# Shaping a nanobody against an HPt domain-containing protein

Our target is an HPt domain-containing protein from Fusobacterium ulcerans.

Target sequence: MNYKEVLKEHGTDIEVTLLRFCQDEKLYKRFLERFFRGENVERIREICKDEKYQELEIATHTYKGVCGNLGLSKLQKYFEEIREKIRKENYENLEELIEKALKEKKELGEALEKSRDWY

Starting nanobody, numbered sequentially along the chain: DVQLVESGGGLVQPGGSLRLSCVASGFKFMLYLMGWVRQAPGKGLEWVSEIDFFGETNYADSVKGRFAISRDNAKNTLYLQMNRLKPEDTAVYYCARGEYDGRKFEYAGQGTQVTVSS

The two are predicted to dock like this:
Amino acid sequence: MNYKEVLKEHGTDIEVTLLRFCQDEKLYKRFLERFFRGENVERIREICKDEKYQELEIATHTYKGVCGNLGLSKLQKYFEEIREKIRKENYENLEELIEKALKEKKELGEALEKSRDWY
Amino acid sequence: DVQLVESGGGLVQPGGSLRLSCVASGFKFMLYLMGWVRQAPGKGLEWVSEIDFFGETNYADSVKGRFAISRDNAKNTLYLQMNRLKPEDTAVYYCARGEYDGRKFEYAGQGTQVTVSS
């Protein structure tokens, strides 16, 4: 599969998303690569374990926005859910939801790395 | 096509606060490195702060802990919250745009004057 087919399987509206990136696939891939190779998102696991919920809300709000701009709709929904739970002071199963989000990030990142035209 | 319009400057006493705004048009705001530079009377341009696509911020040592940069991509607006202002902060403040993953600014607005005086 090419990288766009991988993204579509994971819920991305490719045409809408590429409009945001000026129809420049090299630019879009650069931002995607930077997002998936970064480890900032994974730090939410530690932030949650340390019960730093104000910091966690700020981080998930940021990642929701970034994922929305990149067209990563599944991840965007996970971060929205996590943020809403924190805002309602509902911390039950929050770690589980975080692990689901991080699993999706890992799986999509690995699928993109294996795509035919990633490089 | 590219327009950067700064506002929010003014005269303030030492220790005071101001919030600068910059409304952008003519480009895909969210993709670009955005920031603030300033020019004090008789001096060259000084980099103040920047914020990238991912929301990562950087500050000059002279303003760190006192200034906070932020962006609202839905409104194409860049902000600079300036607290505990000092006379040394007196300058024209310019909103600036860099390349999407670049490290230097290529475009700047017309500026907004900040004067810190007792």

Every structure and outcome here is a model's prediction, and none has been tested by experiment.

## The binder's loops

We begin with M30Y/E56W. The starting nanobody cannot be placed reliably on the target, so its Met30 and Glu56 have no known partners. With these mutations in place, predicted binding falls. The candidate cannot be placed either, so contacts offer no explanation. We keep the starting design as the parent, replacing it only when a candidate does better.

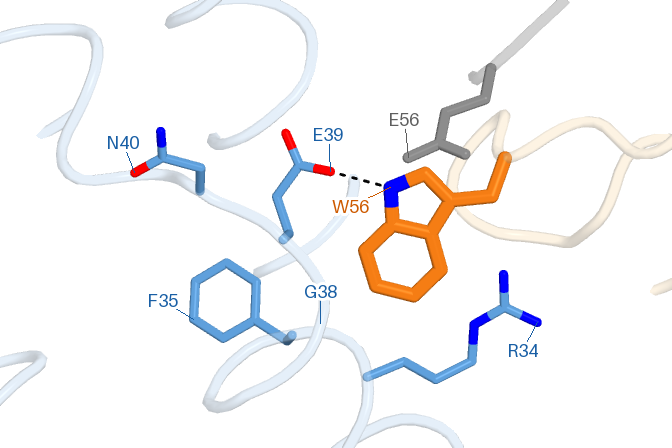
E56W near target Arg34, Phe35 and Asn40, with the old side chain gray, the new one orange and target residues blue. In every panel, a dashed line is a polar contact in that particular model; the text goes by what most predictions agree on, which may be fewer bonds.

Next comes G55M/D101E, again at positions with no assignable contacts. Relative to the parent, it is predicted to bind far better. A definite binding mode appears, with binder Met55 against target Thr62, while binder Glu101 has no lasting partner. Methionine may supply packing that glycine cannot, but we can't separate the two mutations. Both go forward.

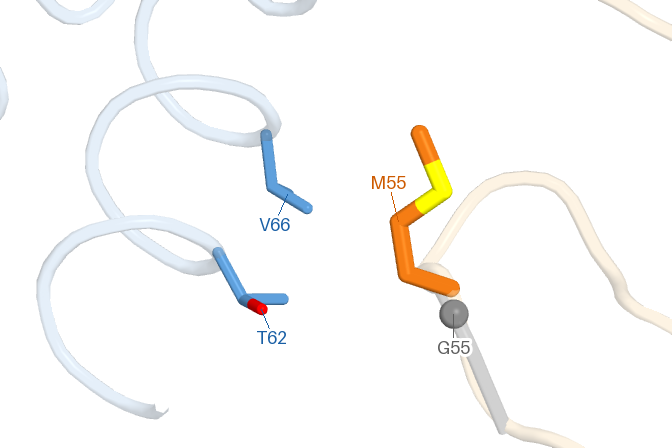
G55M beside target Thr62 and Val66.

## Around target Phe31 and Arg34

In D52E/F54V, we change binder Asp52, which forms a salt bridge with target Arg34, and binder Phe54, which nestles among target Phe31, Arg34, Phe35 and Val66. Predicted affinity turns out much lower, and the binding mode becomes uncertain. Valine may be too small to replace the ring, and glutamate's extra length may misplace the charge.

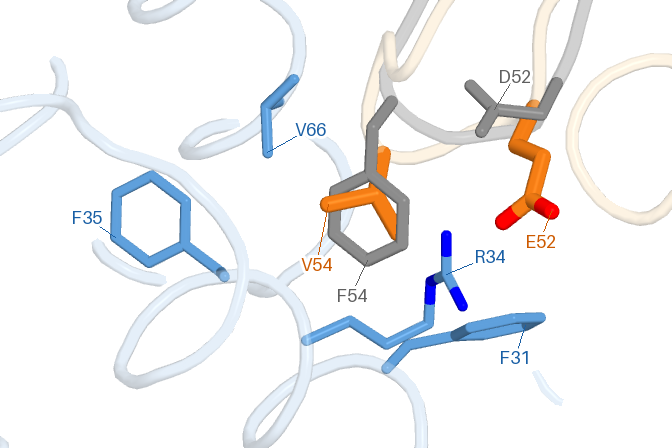
D52E/F54V with target Phe31, Arg34, Phe35 and Val66.

Through D52S/F54I/M55L we modify the same pair, plus binder Met55 on target Thr62, and computed affinity falls sharply. No dependable arrangement emerges. Serine gives up the charge and isoleucine the aromatic face, and either loss could matter, as could leucine's branching.

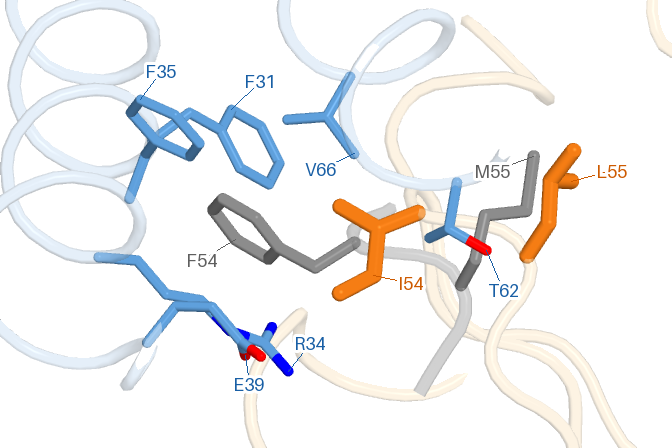
F54I/M55L with target Phe31, Phe35, Thr62 and Val66.

Now consider F53W/Y100M. Binder Phe53 touches target Phe21, Phe31, Asn69 and Leu70, and binder Tyr100 also meets that Phe31. With this pair in place, predicted binding drops steeply, and the nanobody's position is unresolved. Tryptophan may crowd a snug hydrophobic site just as methionine removes a ring contact.

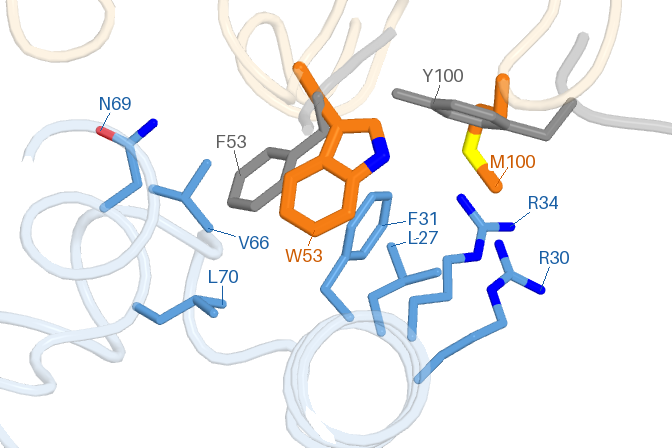
F53W/Y100M with target Phe31, Asn69 and Leu70.

L31Y/F54Y/Y100P replaces binder Leu31, which rests on target Phe21 and Leu27, along with the binder's Phe54 and Tyr100 rings on target Phe31. Relative to the parent, we expect far weaker binding. There are no trustworthy contacts to inspect, but added bulk, a buried hydroxyl and a loop constrained by proline are all plausible causes.

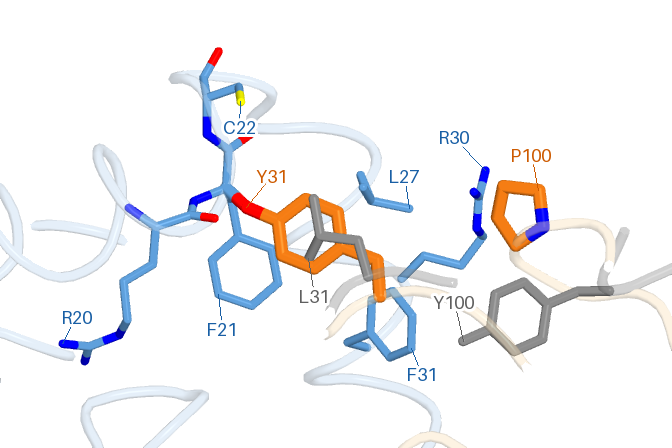
L31Y/Y100P with target Phe21, Leu27 and Phe31.

F53Y/F54N changes the binder's adjacent phenylalanines, which share target Phe31. Modelled affinity following these mutations is much lower, with no settled placement. Both add polar groups, which probably pay a price for shedding water against this largely nonpolar surface.

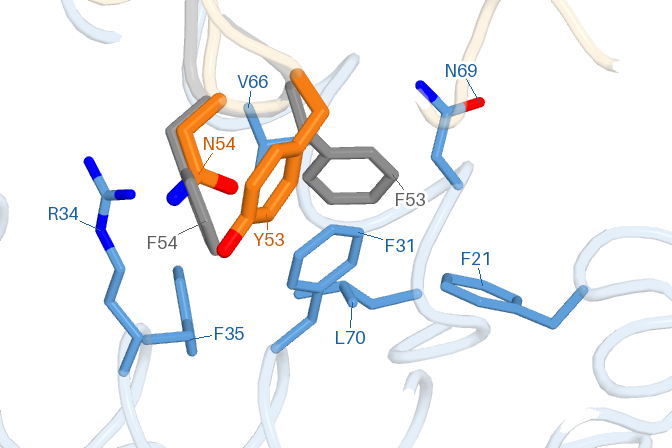
F53Y/F54N laid onto the parent's pose, with target Phe21, Phe31, Phe35 and Leu70.

## The flanks of the site

In the parent, binder Met30 lies against target Arg20 and Asn69, binder Leu31 against target Phe21 and Leu27, and binder Tyr100 against target Phe31. We modify these through M30L/L31I/Y100F, and predicted affinity rises.

Binder Leu30 keeps the same partners, Ile31 meets target Phe21 and Phe31, and Phe100 meets target Arg30 and Phe31. Binder Lys28 also gains a hydrogen bond to the backbone of target Leu19. These conservative mutations probably refine the fit while keeping it hydrophobic. We can't single one out, and all three enter the new parent.

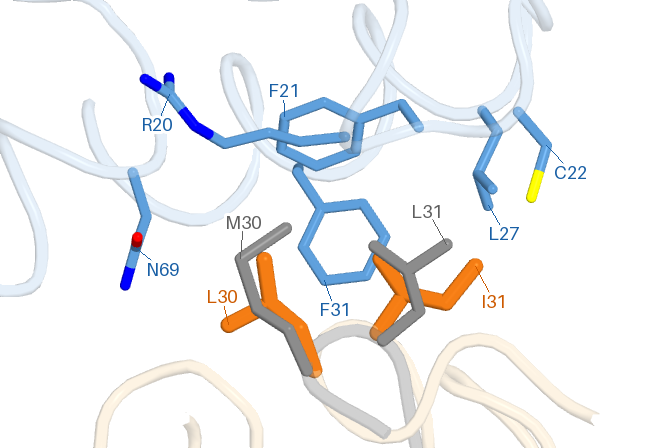
M30L/L31I with target Arg20, Phe21, Phe31 and Asn69.

K28S/T57I changes that binder lysine, which also touches target Cys22, and binder Thr57, which has no consistent partner. With these in place, predicted binding falls. Binder Ser28 only grazes target Arg20 and Cys22, and the backbone bond is gone. Elsewhere, binder Glu56 loses a hydrogen bond to target Asn40, and binder Glu101 leaves target Arg30. Serine may simply lack lysine's reach.

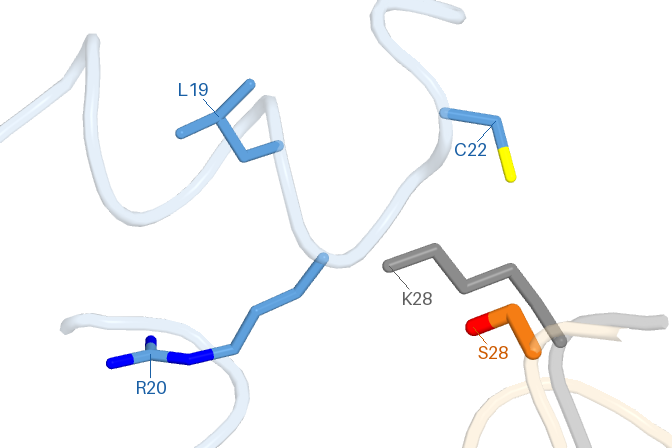
K28S with target Leu19, Arg20 and Cys22.

T57I/G102T involves two binder residues that make no steady contact with the target. Relative to the parent, it is predicted to bind better, and we carry both mutations forward. Neither new side chain engages the target steadily, so contacts don't explain the gain. Since T57I is tolerated here, K28S becomes the likelier cause of the previous loss.

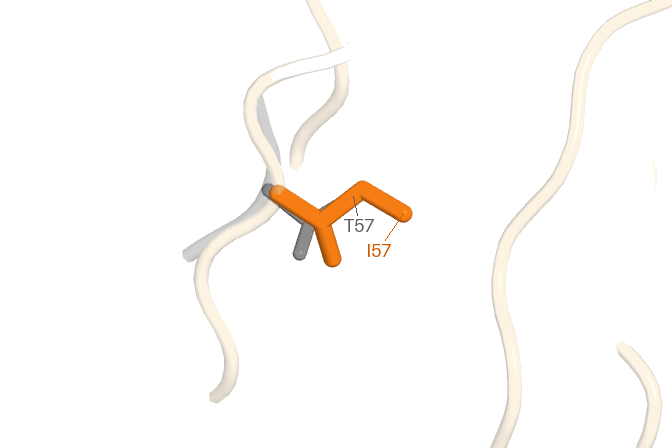
T57I, with no target residue close enough to be drawn.

## The target's aromatic patch

Binder Phe53 still sits among target Phe21, Phe31, Asn69 and Leu70, while binder Phe100 now leans on target Phe31 and Arg34. Following F53G/F100R, computed affinity turns out far lower, and the complex is poorly defined. Glycine probably leaves a cavity, and arginine may be repelled by the target's nearby arginines.

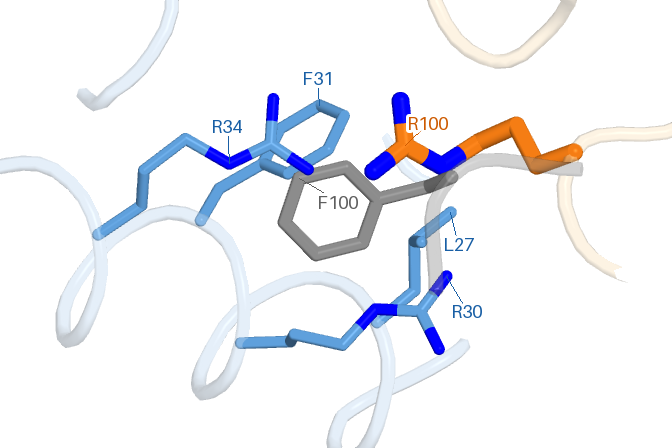
F100R with target Leu27, Arg30, Phe31 and Arg34.

Through F53L/F54W/F100I we alter the binder's rings around target Phe31 together, and predicted affinity plunges. The model finds no convincing fit. Every replacement is hydrophobic, which suggests that size and shape matter here as well.

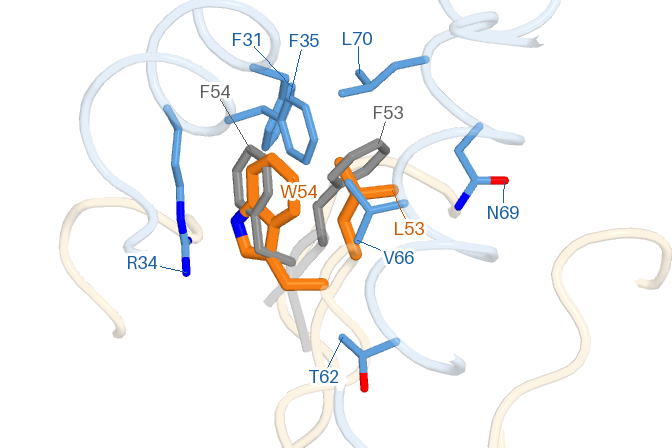
F53L/F54W with target Phe31, Phe35, Val66 and Leu70.

## Beside target Arg20 and Asn69

L30F/F100N changes binder Leu30, against target Arg20 and Asn69, and binder Phe100, against target Phe31 and Arg34. With both in place, modelled binding falls a long way. Binder Phe30 actually adds target Phe21 to its partners, but binder Asn100 keeps only target Phe31. Binder Lys28 loses its backbone bond, and binder Phe54 parts from target Val66. The larger residue at 30 may displace its neighbours, or the missing ring at 100 may outweigh the added contact.

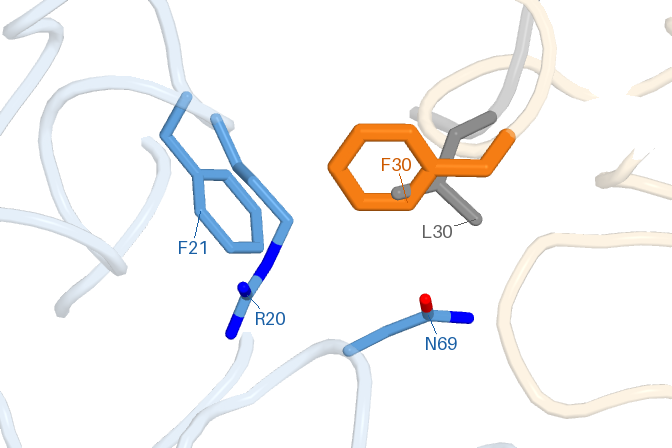
L30F with target Arg20, Phe21 and Asn69.

L30T/M55L changes that same leucine and binder Met55, the partner of target Thr62. Relative to the parent, it is expected to bind far worse. Binder Leu55 still reaches target Thr62, but binder Thr30 retains only target Asn69. The hydrogen bonds from binder Lys28 to target Leu19 and binder Glu56 to target Asn40 disappear. Shorter side chains may unsettle both flanks.

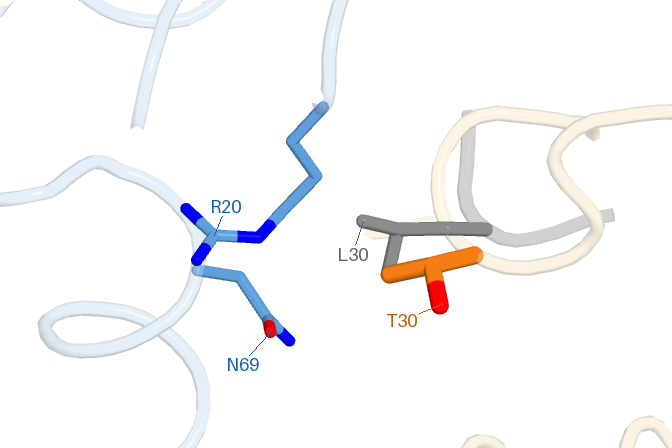
L30T with target Arg20 and Asn69.

## Across target Phe21, Phe31 and Asn69

I31Y/F53V/E56Y replaces binder Ile31 and Phe53, which both touch target Phe21 and Phe31, and binder Glu56, which forms a salt bridge with target Arg34 and a hydrogen bond with target Asn40. Predicted affinity turns out much lower, without a clear binding mode. Crowding at 31, a gap at 53 and the lost charge could each contribute.

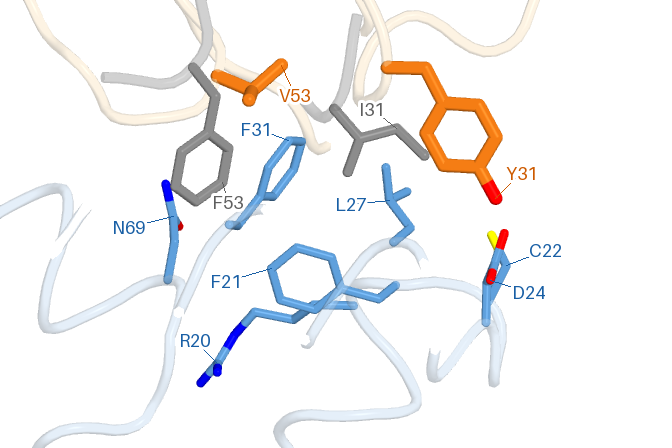
I31Y/F53V with target Phe21, Leu27, Phe31 and Asn69.

Through F53W/F100W we enlarge two binder rings that meet target Phe31, and computed affinity drops heavily. The nanobody's placement is again uncertain. Aromatic character alone seems insufficient, perhaps because tryptophan needs more room than the site offers.

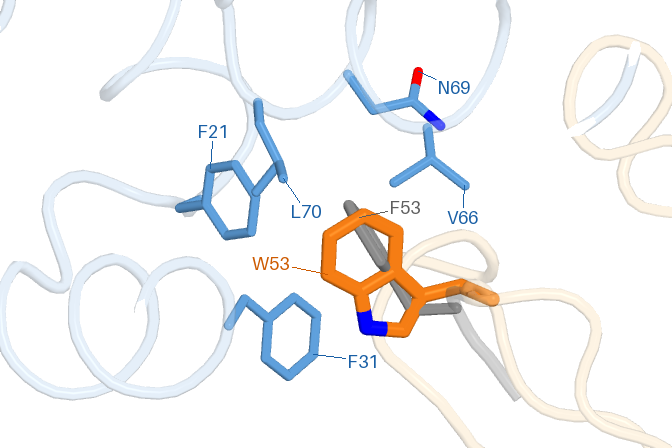
F53W with target Phe21, Phe31, Val66, Asn69 and Leu70.

L30N/F100V returns to binder Leu30, on target Arg20 and Asn69, and binder Phe100, on target Phe31 and Arg34. With this pair in place, predicted binding falls sharply. Binder Asn30 hydrogen-bonds to target Asn69, but binder Val100 has no stable partner. Binder Lys28 lets go of target Leu19 and Cys22, and binder Ile31 of target Phe31. The new hydrogen bond apparently cannot repay those losses.

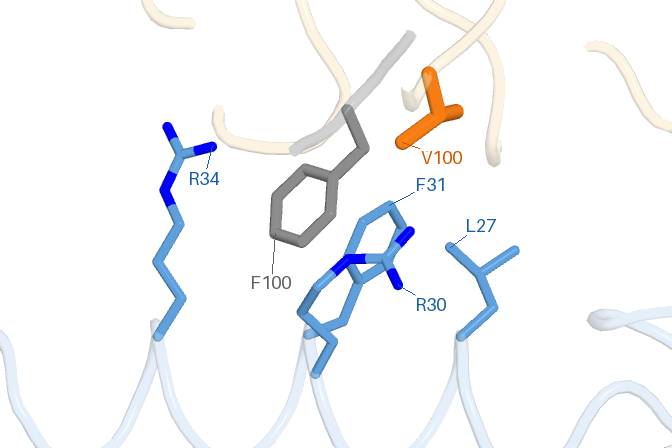
F100V with target Leu27, Arg30, Phe31 and Arg34.

## The whole interface

The best design overall carries M30L/L31I/G55M/T57I/Y100F/D101E/G102T. It is predicted to bind far better than the start, through a confidently modelled interface.

Its sequence: DVQLVESGGGLVQPGGSLRLSCVASGFKFLIYLMGWVRQAPGKGLEWVSEIDFFMEINYADSVKGRFAISRDNAKNTLYLQMNRLKPEDTAVYYCARGEFETRKFEYAGQGTQVTVSS

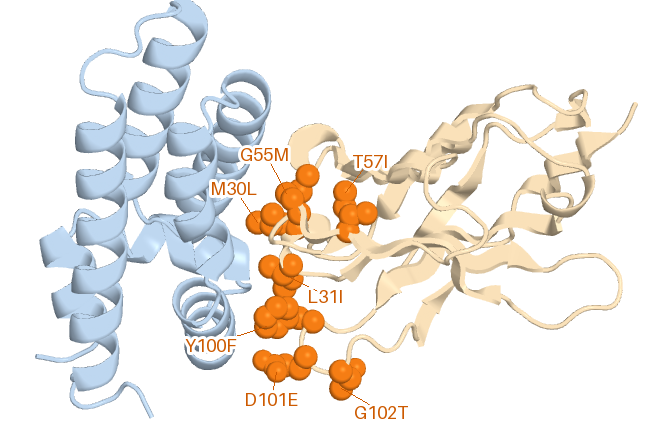
The final complex, with the target pale blue, the binder pale orange and side chains that differ from the start as orange spheres.

So what does this target want? The predictions favor phenylalanines at binder positions 53, 54 and 100, gathered around target Phe31. Beside them, they favor medium-sized hydrophobic residues: binder Leu30 on target Arg20 and Asn69, Ile31 on target Phe21 and Phe31, and Met55 on target Thr62.

At the edges, they favor long, charged side chains. Binder Lys28 reaches the backbone of target Leu19, Glu56 pairs with target Arg34 and Asn40, and Glu101 forms a salt bridge with target Arg30. Binder Ile57 and Thr102 are favored as a pair, without a contact to explain why.

The predictions argue against shrinking or enlarging the phenylalanines, making the core polar, or shortening Lys28. Because mutations always come in groups here, each preference is an inference, but every candidate that changes binder Phe53 or Phe54 is predicted to bind far worse.